Engineer: How does a small helical binder grip a surface that mixes greasy side chains, charges and exposed loop backbone? That is the problem posed by this DUF4158 domain-containing protein from a Chloroflexota bacterium.

The target sequence is MTSIERTAYPRLKRLPSAQELADVYTATTEDLAFIRATARGPSPMLTLAVLLKVLQRLGHMPRLQGVPFAIVAHVRASLRLPADTALDVTPRTLYRHHEQIRTHRPRARR

The starting binder is NEYEESAAILASMPSREEALHHHMQHLRHLKFTGASRRSIRRFVRFVRRYARENGLSRRQRRRLRRFARRLLA

Predicted complex (target, then binder):
Amino acid sequence: MTSIERTAYPRLKRLPSAQELADVYTATTEDLAFIRATARGPSPMLTLAVLLKVLQRLGHMPRLQGVPFAIVAHVRASLRLPADTALDVTPRTLYRHHEQIRTHRPRARR
Amino acid sequence: NEYEESAAILASMPSREEALHHHMQHLRHLKFTGASRRSIRRFVRFVRRYARENGLSRRQRRRLRRFARRLLA
């Protein structure tokens, strides 16, 4: 594996600045309405929010294994979820979240 | 470098209980992302040192140890 290939592809920063976390990875009012209407319970809420905000940043659905902890921790705190909230990584839940996000995204901007 | 950045984040936490949970979530995430057992054990040593130096209770330190064992099992 070479580092050149890593620089050729979009990547999430392992430690985004405090400003980037606030500006990019904080759920908006619209995001919160969607998350609260869609996910039931802290872990699904955290998972859905992380997928949504990272998708918005990258332009494509991320693998959760590729999301740095700092981003997950920021999203958890910004949603005011319990500190022990973990990502829900069950395949069924992830499939559901992908479909929920797909139907939520504005298609007019394609 | 990750350890120092993690320590700075944790120093800003409002309570030692929140800091404990943050560390435990970080360990869980390291395993989830495929970090090696050696890397996870190294981070556990950092977190245990942090806990001793920053006044986490014996009960909190025991909880951290049990959590790490389950994670590495």

Analyst: It has to cover the apolar patches while satisfying the polar groups it buries. Initially, the binder's first helix meets target Arg14 and Leu15, and its second lies across target Phe69, the stretch around Leu64 and the loop from Ala83 to Val89. Every structure and binding effect here is computed from how a structure prediction model judges the interface, and none is measured.

Engineer: What affinity change is expected for a binder with Gln25Lys, His26Phe and Phe32Tyr, all in the second helix?

Analyst: A large predicted decrease, with no reliable placement on the target. Originally, Gln25 touches target Phe69, Arg76 and Asp84 and hydrogen-bonds to the Asp84 backbone. His26 rests on Phe69, and Phe32 against target Leu64, Gln65, Leu87 and Val89. Lysine near Arg76 could be repelled, but this mutant cannot separate the edits.

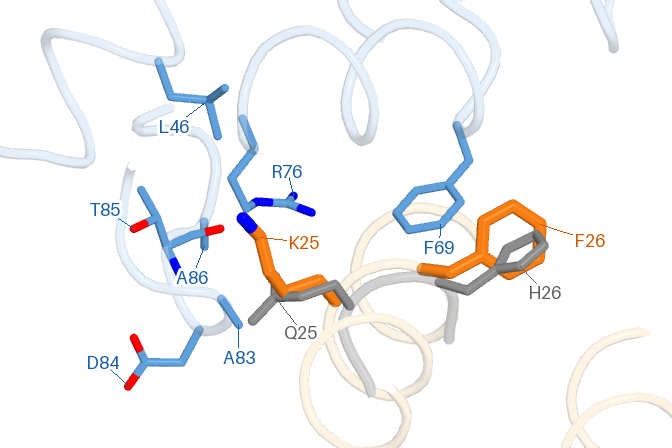
Gln25Lys and His26Phe overlaid on the earlier pose near target Phe69, Arg76 and Asp84, with old side chains gray, new ones orange and target residues blue. Only one of the repeated predictions is pictured each time, with dashes for its possible hydrogen bonds; the description keeps to bonds found in a majority of the models.

Engineer: Tell me whether His21Lys, His29Tyr and Thr33Tyr, along the same helix, affect binding.

Analyst: They seem to: predicted binding weakens sharply and the pose becomes uncertain. At the start, His21 meets target Ala83 and Asp84, Thr33 meets target Gln65, and His29 lies against target Phe69 while hydrogen-bonding to the Val67 backbone. Bulky tyrosines might crowd this region, though no single edit can be blamed.

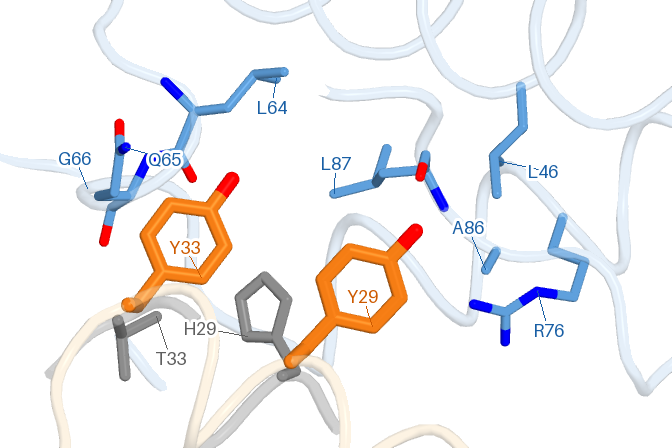
His29Tyr and Thr33Tyr overlaid on the earlier pose near target Leu64, Gln65 and Leu87.

Engineer: How does Phe32Glu alone alter recognition of the target?

Analyst: Predicted recognition worsens, and no dependable pose emerges. The ring covers a largely apolar patch formed by target Leu64, Gln65, Leu87 and Val89, where a carboxylate would probably lose water without gaining a charged partner.

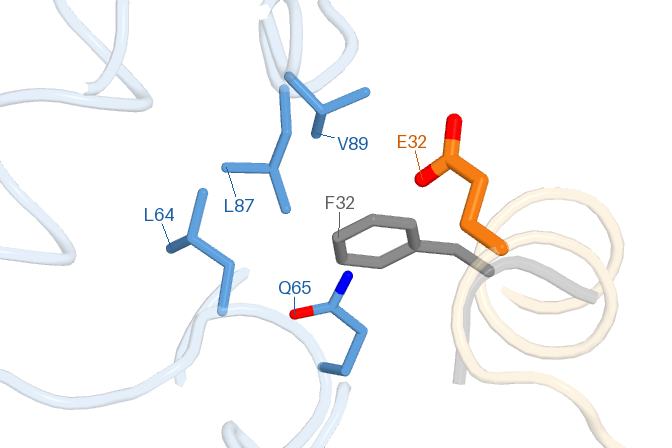
Phe32Glu overlaid on the earlier pose beside target Leu64, Gln65, Leu87 and Val89.

Engineer: Say whether Phe32Ala raises binding.

Analyst: It doesn't; it lowers predicted binding greatly, again leaving the placement unresolved. Alanine brings no charge, so losing the ring's broad surface appears costly in itself.

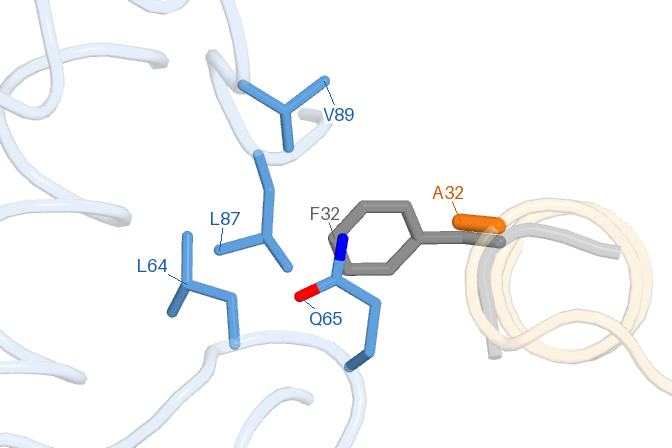
Phe32Ala overlaid on the earlier pose, facing target Leu64, Gln65, Leu87 and Val89.

Engineer: What is the expected affinity change for Glu2Asp, in the first helix?

Analyst: None to speak of in the prediction, so the starting design remains the current lead. Glu2 touches target Arg14 and forms a salt bridge with it, while the shorter aspartate makes no lasting contact. That bridge seems dispensable in this background.

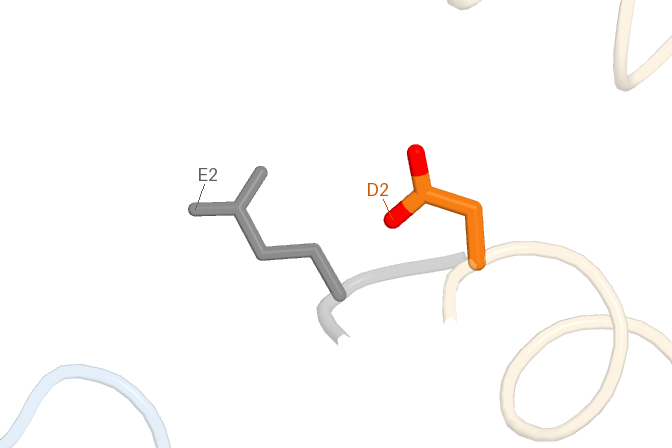
Glu2Asp with the old binder overlaid on the new pose, and no target residue close enough to draw.

Engineer: Does His21Ala affect how the binder binds?

Analyst: It seems to: predicted binding improves, and this mutant becomes the current lead. Alanine keeps the contact with target Ala83 and gives up Asp84, while binder Glu2 stops leaning on target Arg14. Fewer contacts hardly explain a gain, but an apolar side chain may suit Ala83's methyl group better than imidazole does.

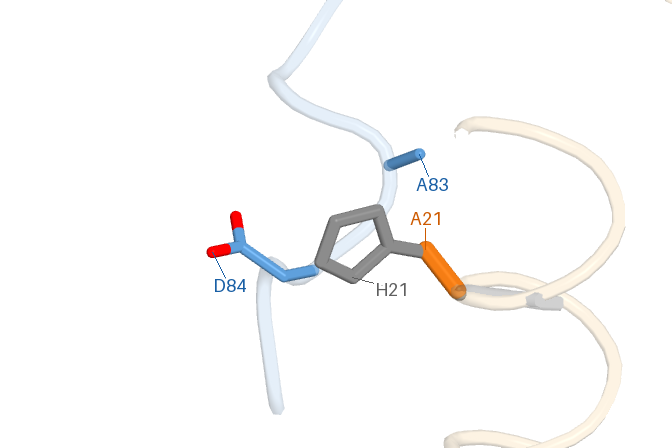
His21Ala beside target Ala83 and Asp84.

Engineer: How do Arg16Lys and His23Met in the second helix, with Ala73Gln at the binder's tail, alter recognition?

Analyst: Modelled recognition improves, so all three join Ala21 in the current lead. None of these positions holds a steady contact with the target before or after. The interface contacts leave the gain unexplained, and no individual edit can take the credit.

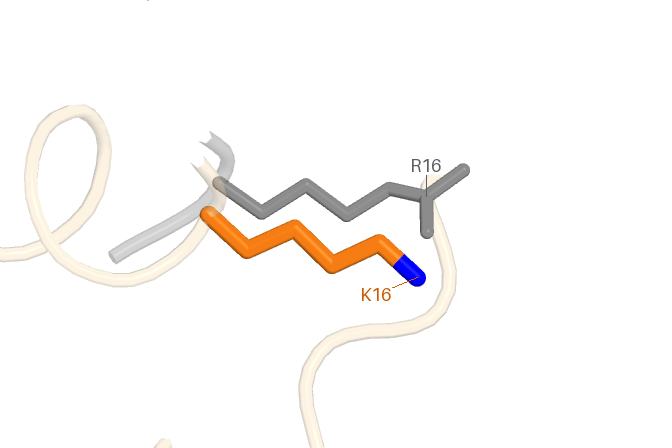
Arg16Lys, with no target residue near enough to show.

Engineer: Say whether Glu5Arg, in the first helix, raises binding.

Analyst: It doesn't; predicted binding drops steeply, with no trustworthy pose. Glu5 lies against target Leu15, next in sequence to Arg14. A longer, positive side chain may fit poorly there or be repelled.

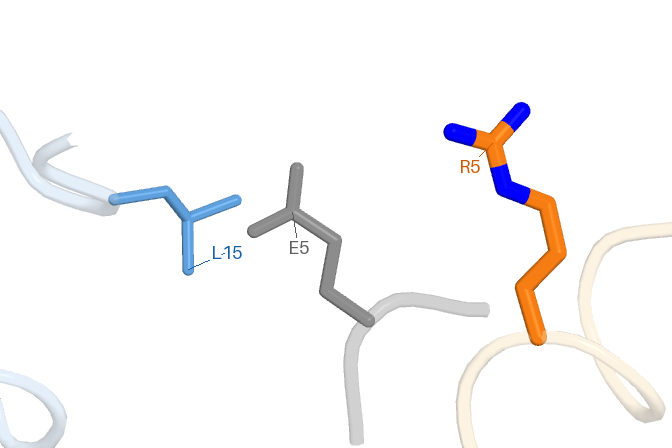
Glu5Arg overlaid on the earlier pose beside target Leu15.

Engineer: What should we expect from Glu5Gly, His22Lys and Gln25Glu together?

Analyst: A large decrease in predicted affinity, and the binder has no clear place to sit. Glycine removes the side chain touching target Leu15, and lysine replaces a ring resting on target Phe69. Glutamate lacks the amide with which Gln25 can donate a hydrogen bond to the target's Asp84 backbone. Any of these could contribute.

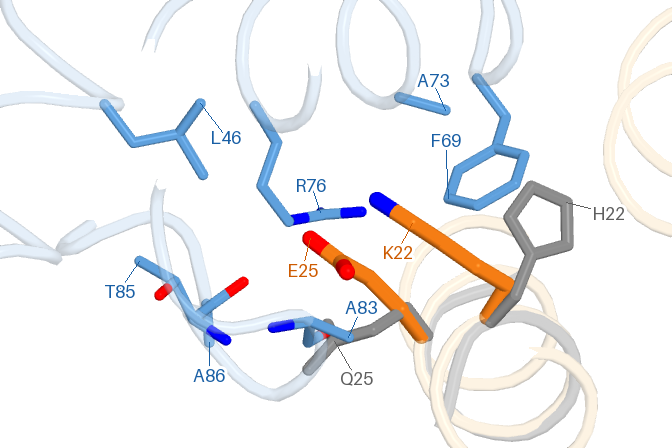
Gln25Glu and His22Lys overlaid on the earlier pose near target Phe69, Arg76 and Ala83.

Engineer: Tell me whether Glu5Gln, Arg28Glu and Phe32Tyr affect binding.

Analyst: They seem to: modelled binding weakens greatly and the binder shifts. Gln5 only grazes target Leu15, Pro16 and Ser17. Position 28 loses target Ala86, and Tyr32 keeps Val89 but leaves Leu64 and Gln65. Binder Gln25 and His29 lose their backbone hydrogen bonds, and Gln25 also leaves target Phe69. Binder Glu2 now reaches target Leu15, and binder Ile9 reaches target Leu21 and Ala70, but these additions apparently cannot compensate.

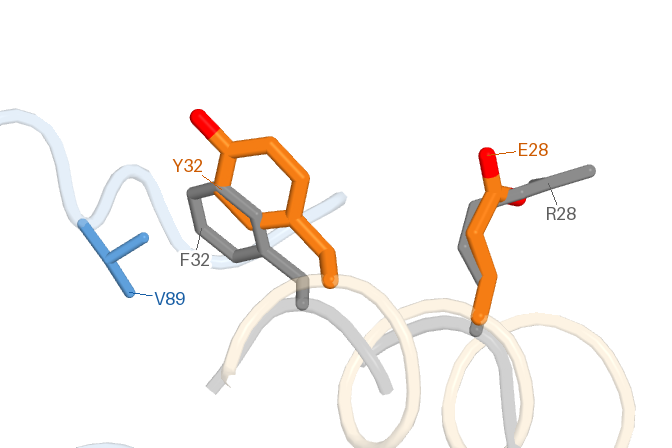
Phe32Tyr and Arg28Glu with target Val89, the old binder overlaid on the new pose.

Engineer: How does Thr33Pro alter recognition?

Analyst: Predicted recognition worsens drastically, with no convincing pose. Thr33 touches target Gln65 from within the second helix. Proline lacks a backbone NH and may distort the turn that also carries binder Phe32.

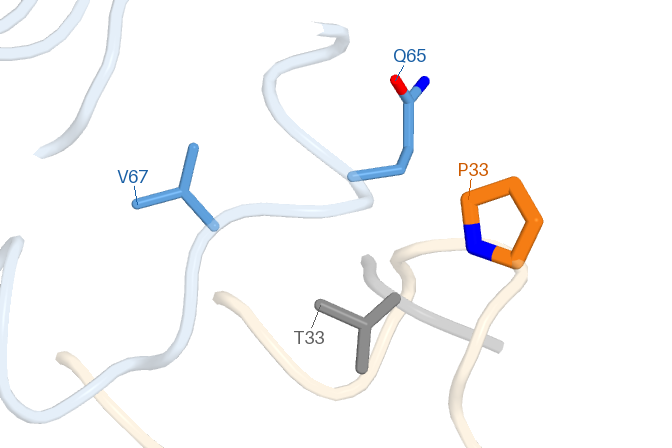
Thr33Pro overlaid on the earlier pose near target Gln65 and Val67.

Engineer: Say whether Glu5Asp raises binding.

Analyst: It doesn't; it lowers predicted binding a great deal. Aspartate keeps both the charge and the contact with target Leu15, so the contacts offer little explanation. Glutamate's extra reach or greater helix propensity may matter, since charge alone is evidently insufficient.

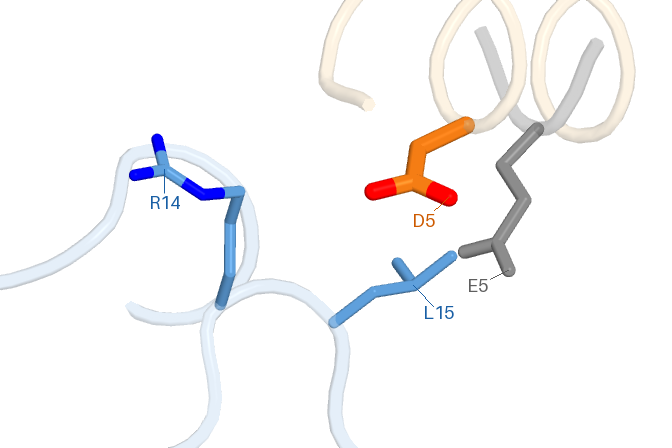
Glu5Asp beside target Arg14 and Leu15.

Engineer: What is the expected change for Glu2Asp, this time on the current lead?

Analyst: A large predicted decrease, with the pose left in doubt. Glu2 has no stable target contact in this lead, so no lost interaction accounts for it. An edit that looks neutral in one background can look costly in another.

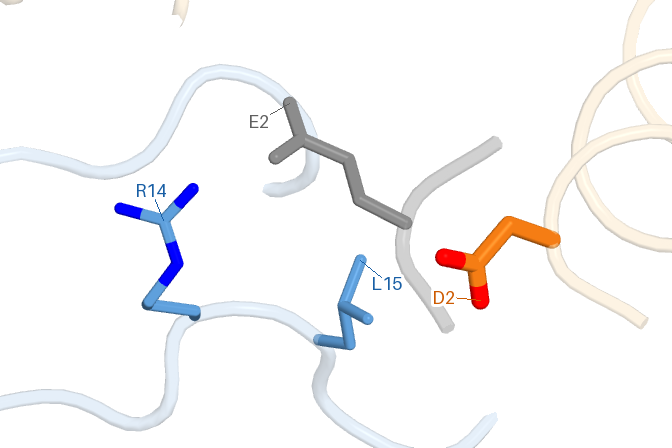
Glu2Asp overlaid on the earlier pose near target Arg14 and Leu15.

Engineer: Does Ala21Ile affect binding?

Analyst: It seems to: computed binding improves, and Ile21 enters the current lead. Isoleucine keeps target Ala83 and also reaches Asp84. Binder Gln25 gains a hydrogen bond to the Ala83 backbone, although binder Arg28 loosens from target Ala86. The branched hydrocarbon plausibly covers this loop better than alanine, without histidine's polarity.

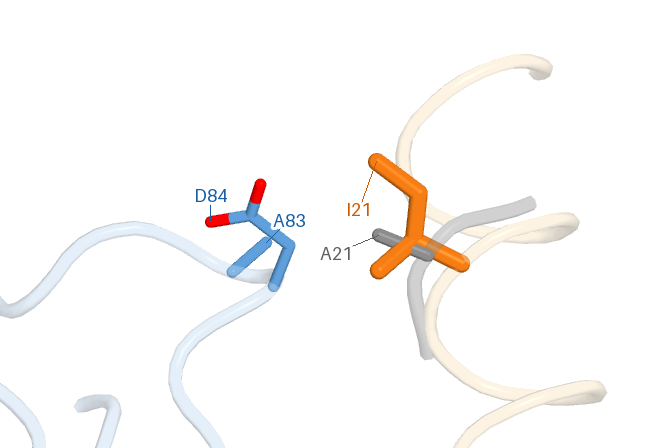
Ala21Ile beside target Ala83 and Asp84.

Engineer: How do Glu18Arg, Ile21Met and Arg28Gln, all on the second helix, alter recognition?

Analyst: Predicted recognition becomes much worse, and the placement is unreliable. In the lead, Glu18 has no persistent target contact, Ile21 covers target Ala83 and Asp84, and Arg28 only brushes target Ala86. Flexible methionine might fit less snugly, but the accompanying charge changes prevent a verdict on it.

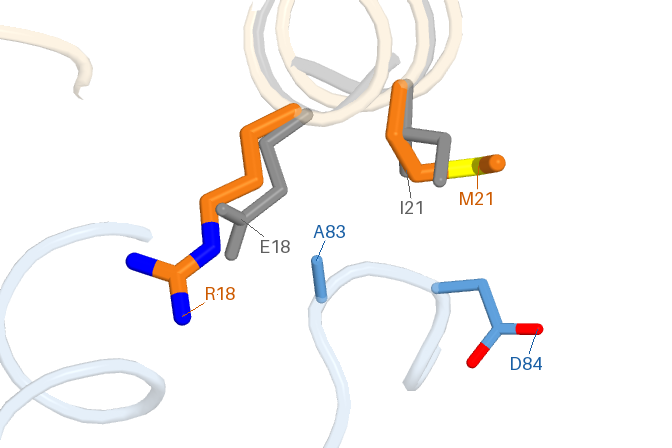
Ile21Met and Glu18Arg overlaid on the earlier pose near target Ala83 and Asp84.

Engineer: Say whether Ala8Arg, in the first helix, raises binding.

Analyst: It does in the prediction, and Arg8 is carried into the current lead. Neither alanine nor arginine stays in touch with the target, so direct contacts don't explain the gain.

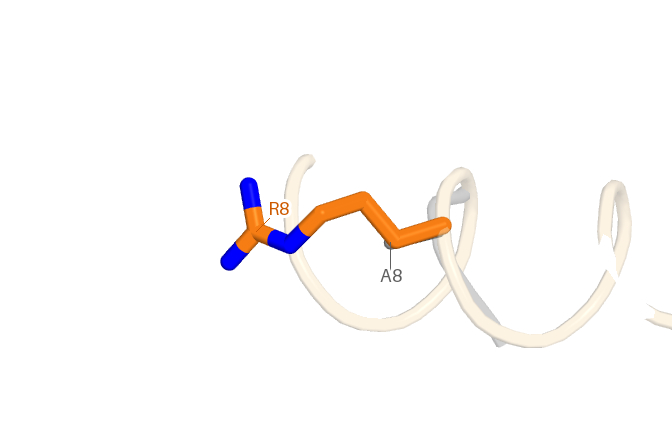
Ala8Arg, with no target residue close enough to draw.

Engineer: What affinity change is expected for Gln25Tyr?

Analyst: A large predicted decrease, without a credible pose. In the lead, Gln25 touches target Phe69 and Asp84 and hydrogen-bonds to the backbone of Ala83, Asp84 and Thr85. A bulky phenol probably cannot reproduce the geometry of a slim amide that both donates and accepts.

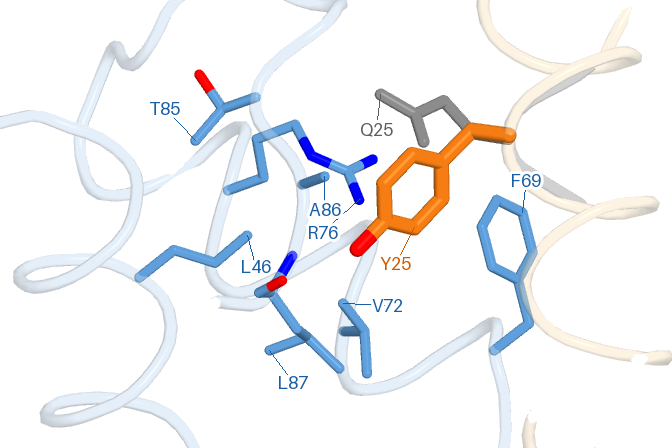
Gln25Tyr overlaid on the earlier pose near target Phe69, Arg76 and Thr85.

Engineer: Tell me whether Phe32Leu affects binding.

Analyst: It seems to: modelled binding weakens severely. Phenylalanine spans target Leu64, Gln65 and Val89, whereas leucine retains only Val89. Being hydrophobic is apparently not enough, and the patch seems to need the ring's reach.

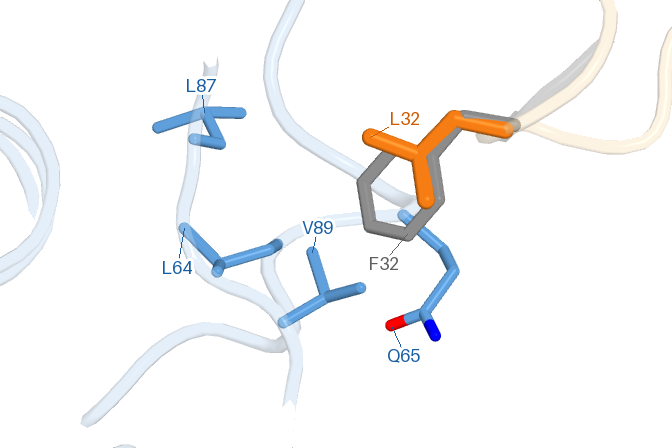
Phe32Leu with target Leu64, Gln65, Leu87 and Val89.

Engineer: How does His26Phe on its own alter recognition?

Analyst: Predicted recognition worsens greatly. Both rings sit against target Phe69, so the contacts don't reveal why. Histidine's smaller size or polarity may suit this spot.

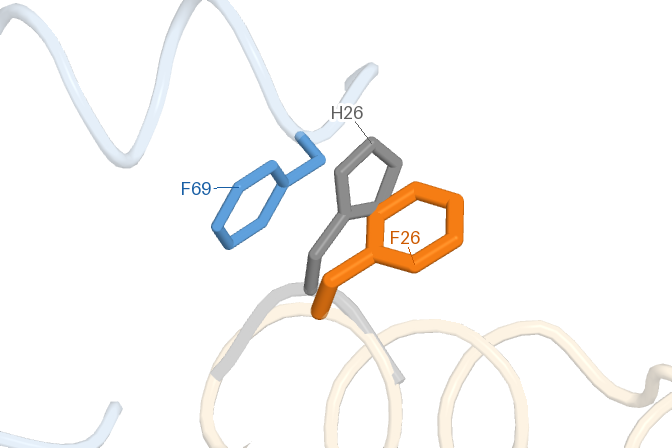
His26Phe beside target Phe69.

Engineer: Which design comes out best overall?

Analyst: The one carrying Ala8Arg, Arg16Lys, His21Ile, His23Met and Ala73Gln. It is predicted to bind far better than the start, with a confidently modelled interface.

Its sequence is NEYEESARILASMPSKEEALIHMMQHLRHLKFTGASRRSIRRFVRFVRRYARENGLSRRQRRRLRRFARRLLQ

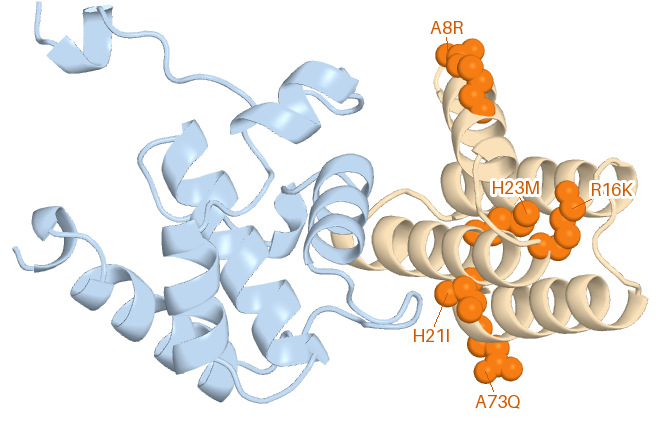
The final complex, with the target pale blue, the binder pale orange and side chains that differ from the start as orange spheres.

Engineer: So what does this target want from a binder?

Analyst: The predictions favor a second helix with apolar Ile21 against target Ala83 and Asp84, the Gln25 amide bonded to that loop's backbone, and the Phe32 ring across target Leu64, Gln65 and Val89. Binder His22, His26 and His29 surround target Phe69, with His29 also bonding to the Val67 backbone, though only His26 is changed in isolation. Thr33 adjoins target Gln65. In the first helix, they favor glutamates at positions 2 and 5, beside target Arg14 and Leu15, and Glu2 forms its salt bridge with Arg14 in the final model. Changes away from the interface can also help, for unclear reasons.

They disfavor a smaller or charged residue at binder position 32, tyrosine at 25, phenylalanine at 26, proline at 33 and arginine at 5. Even shortening glutamate to aspartate is disfavored at position 5 and, depending on the background, at position 2.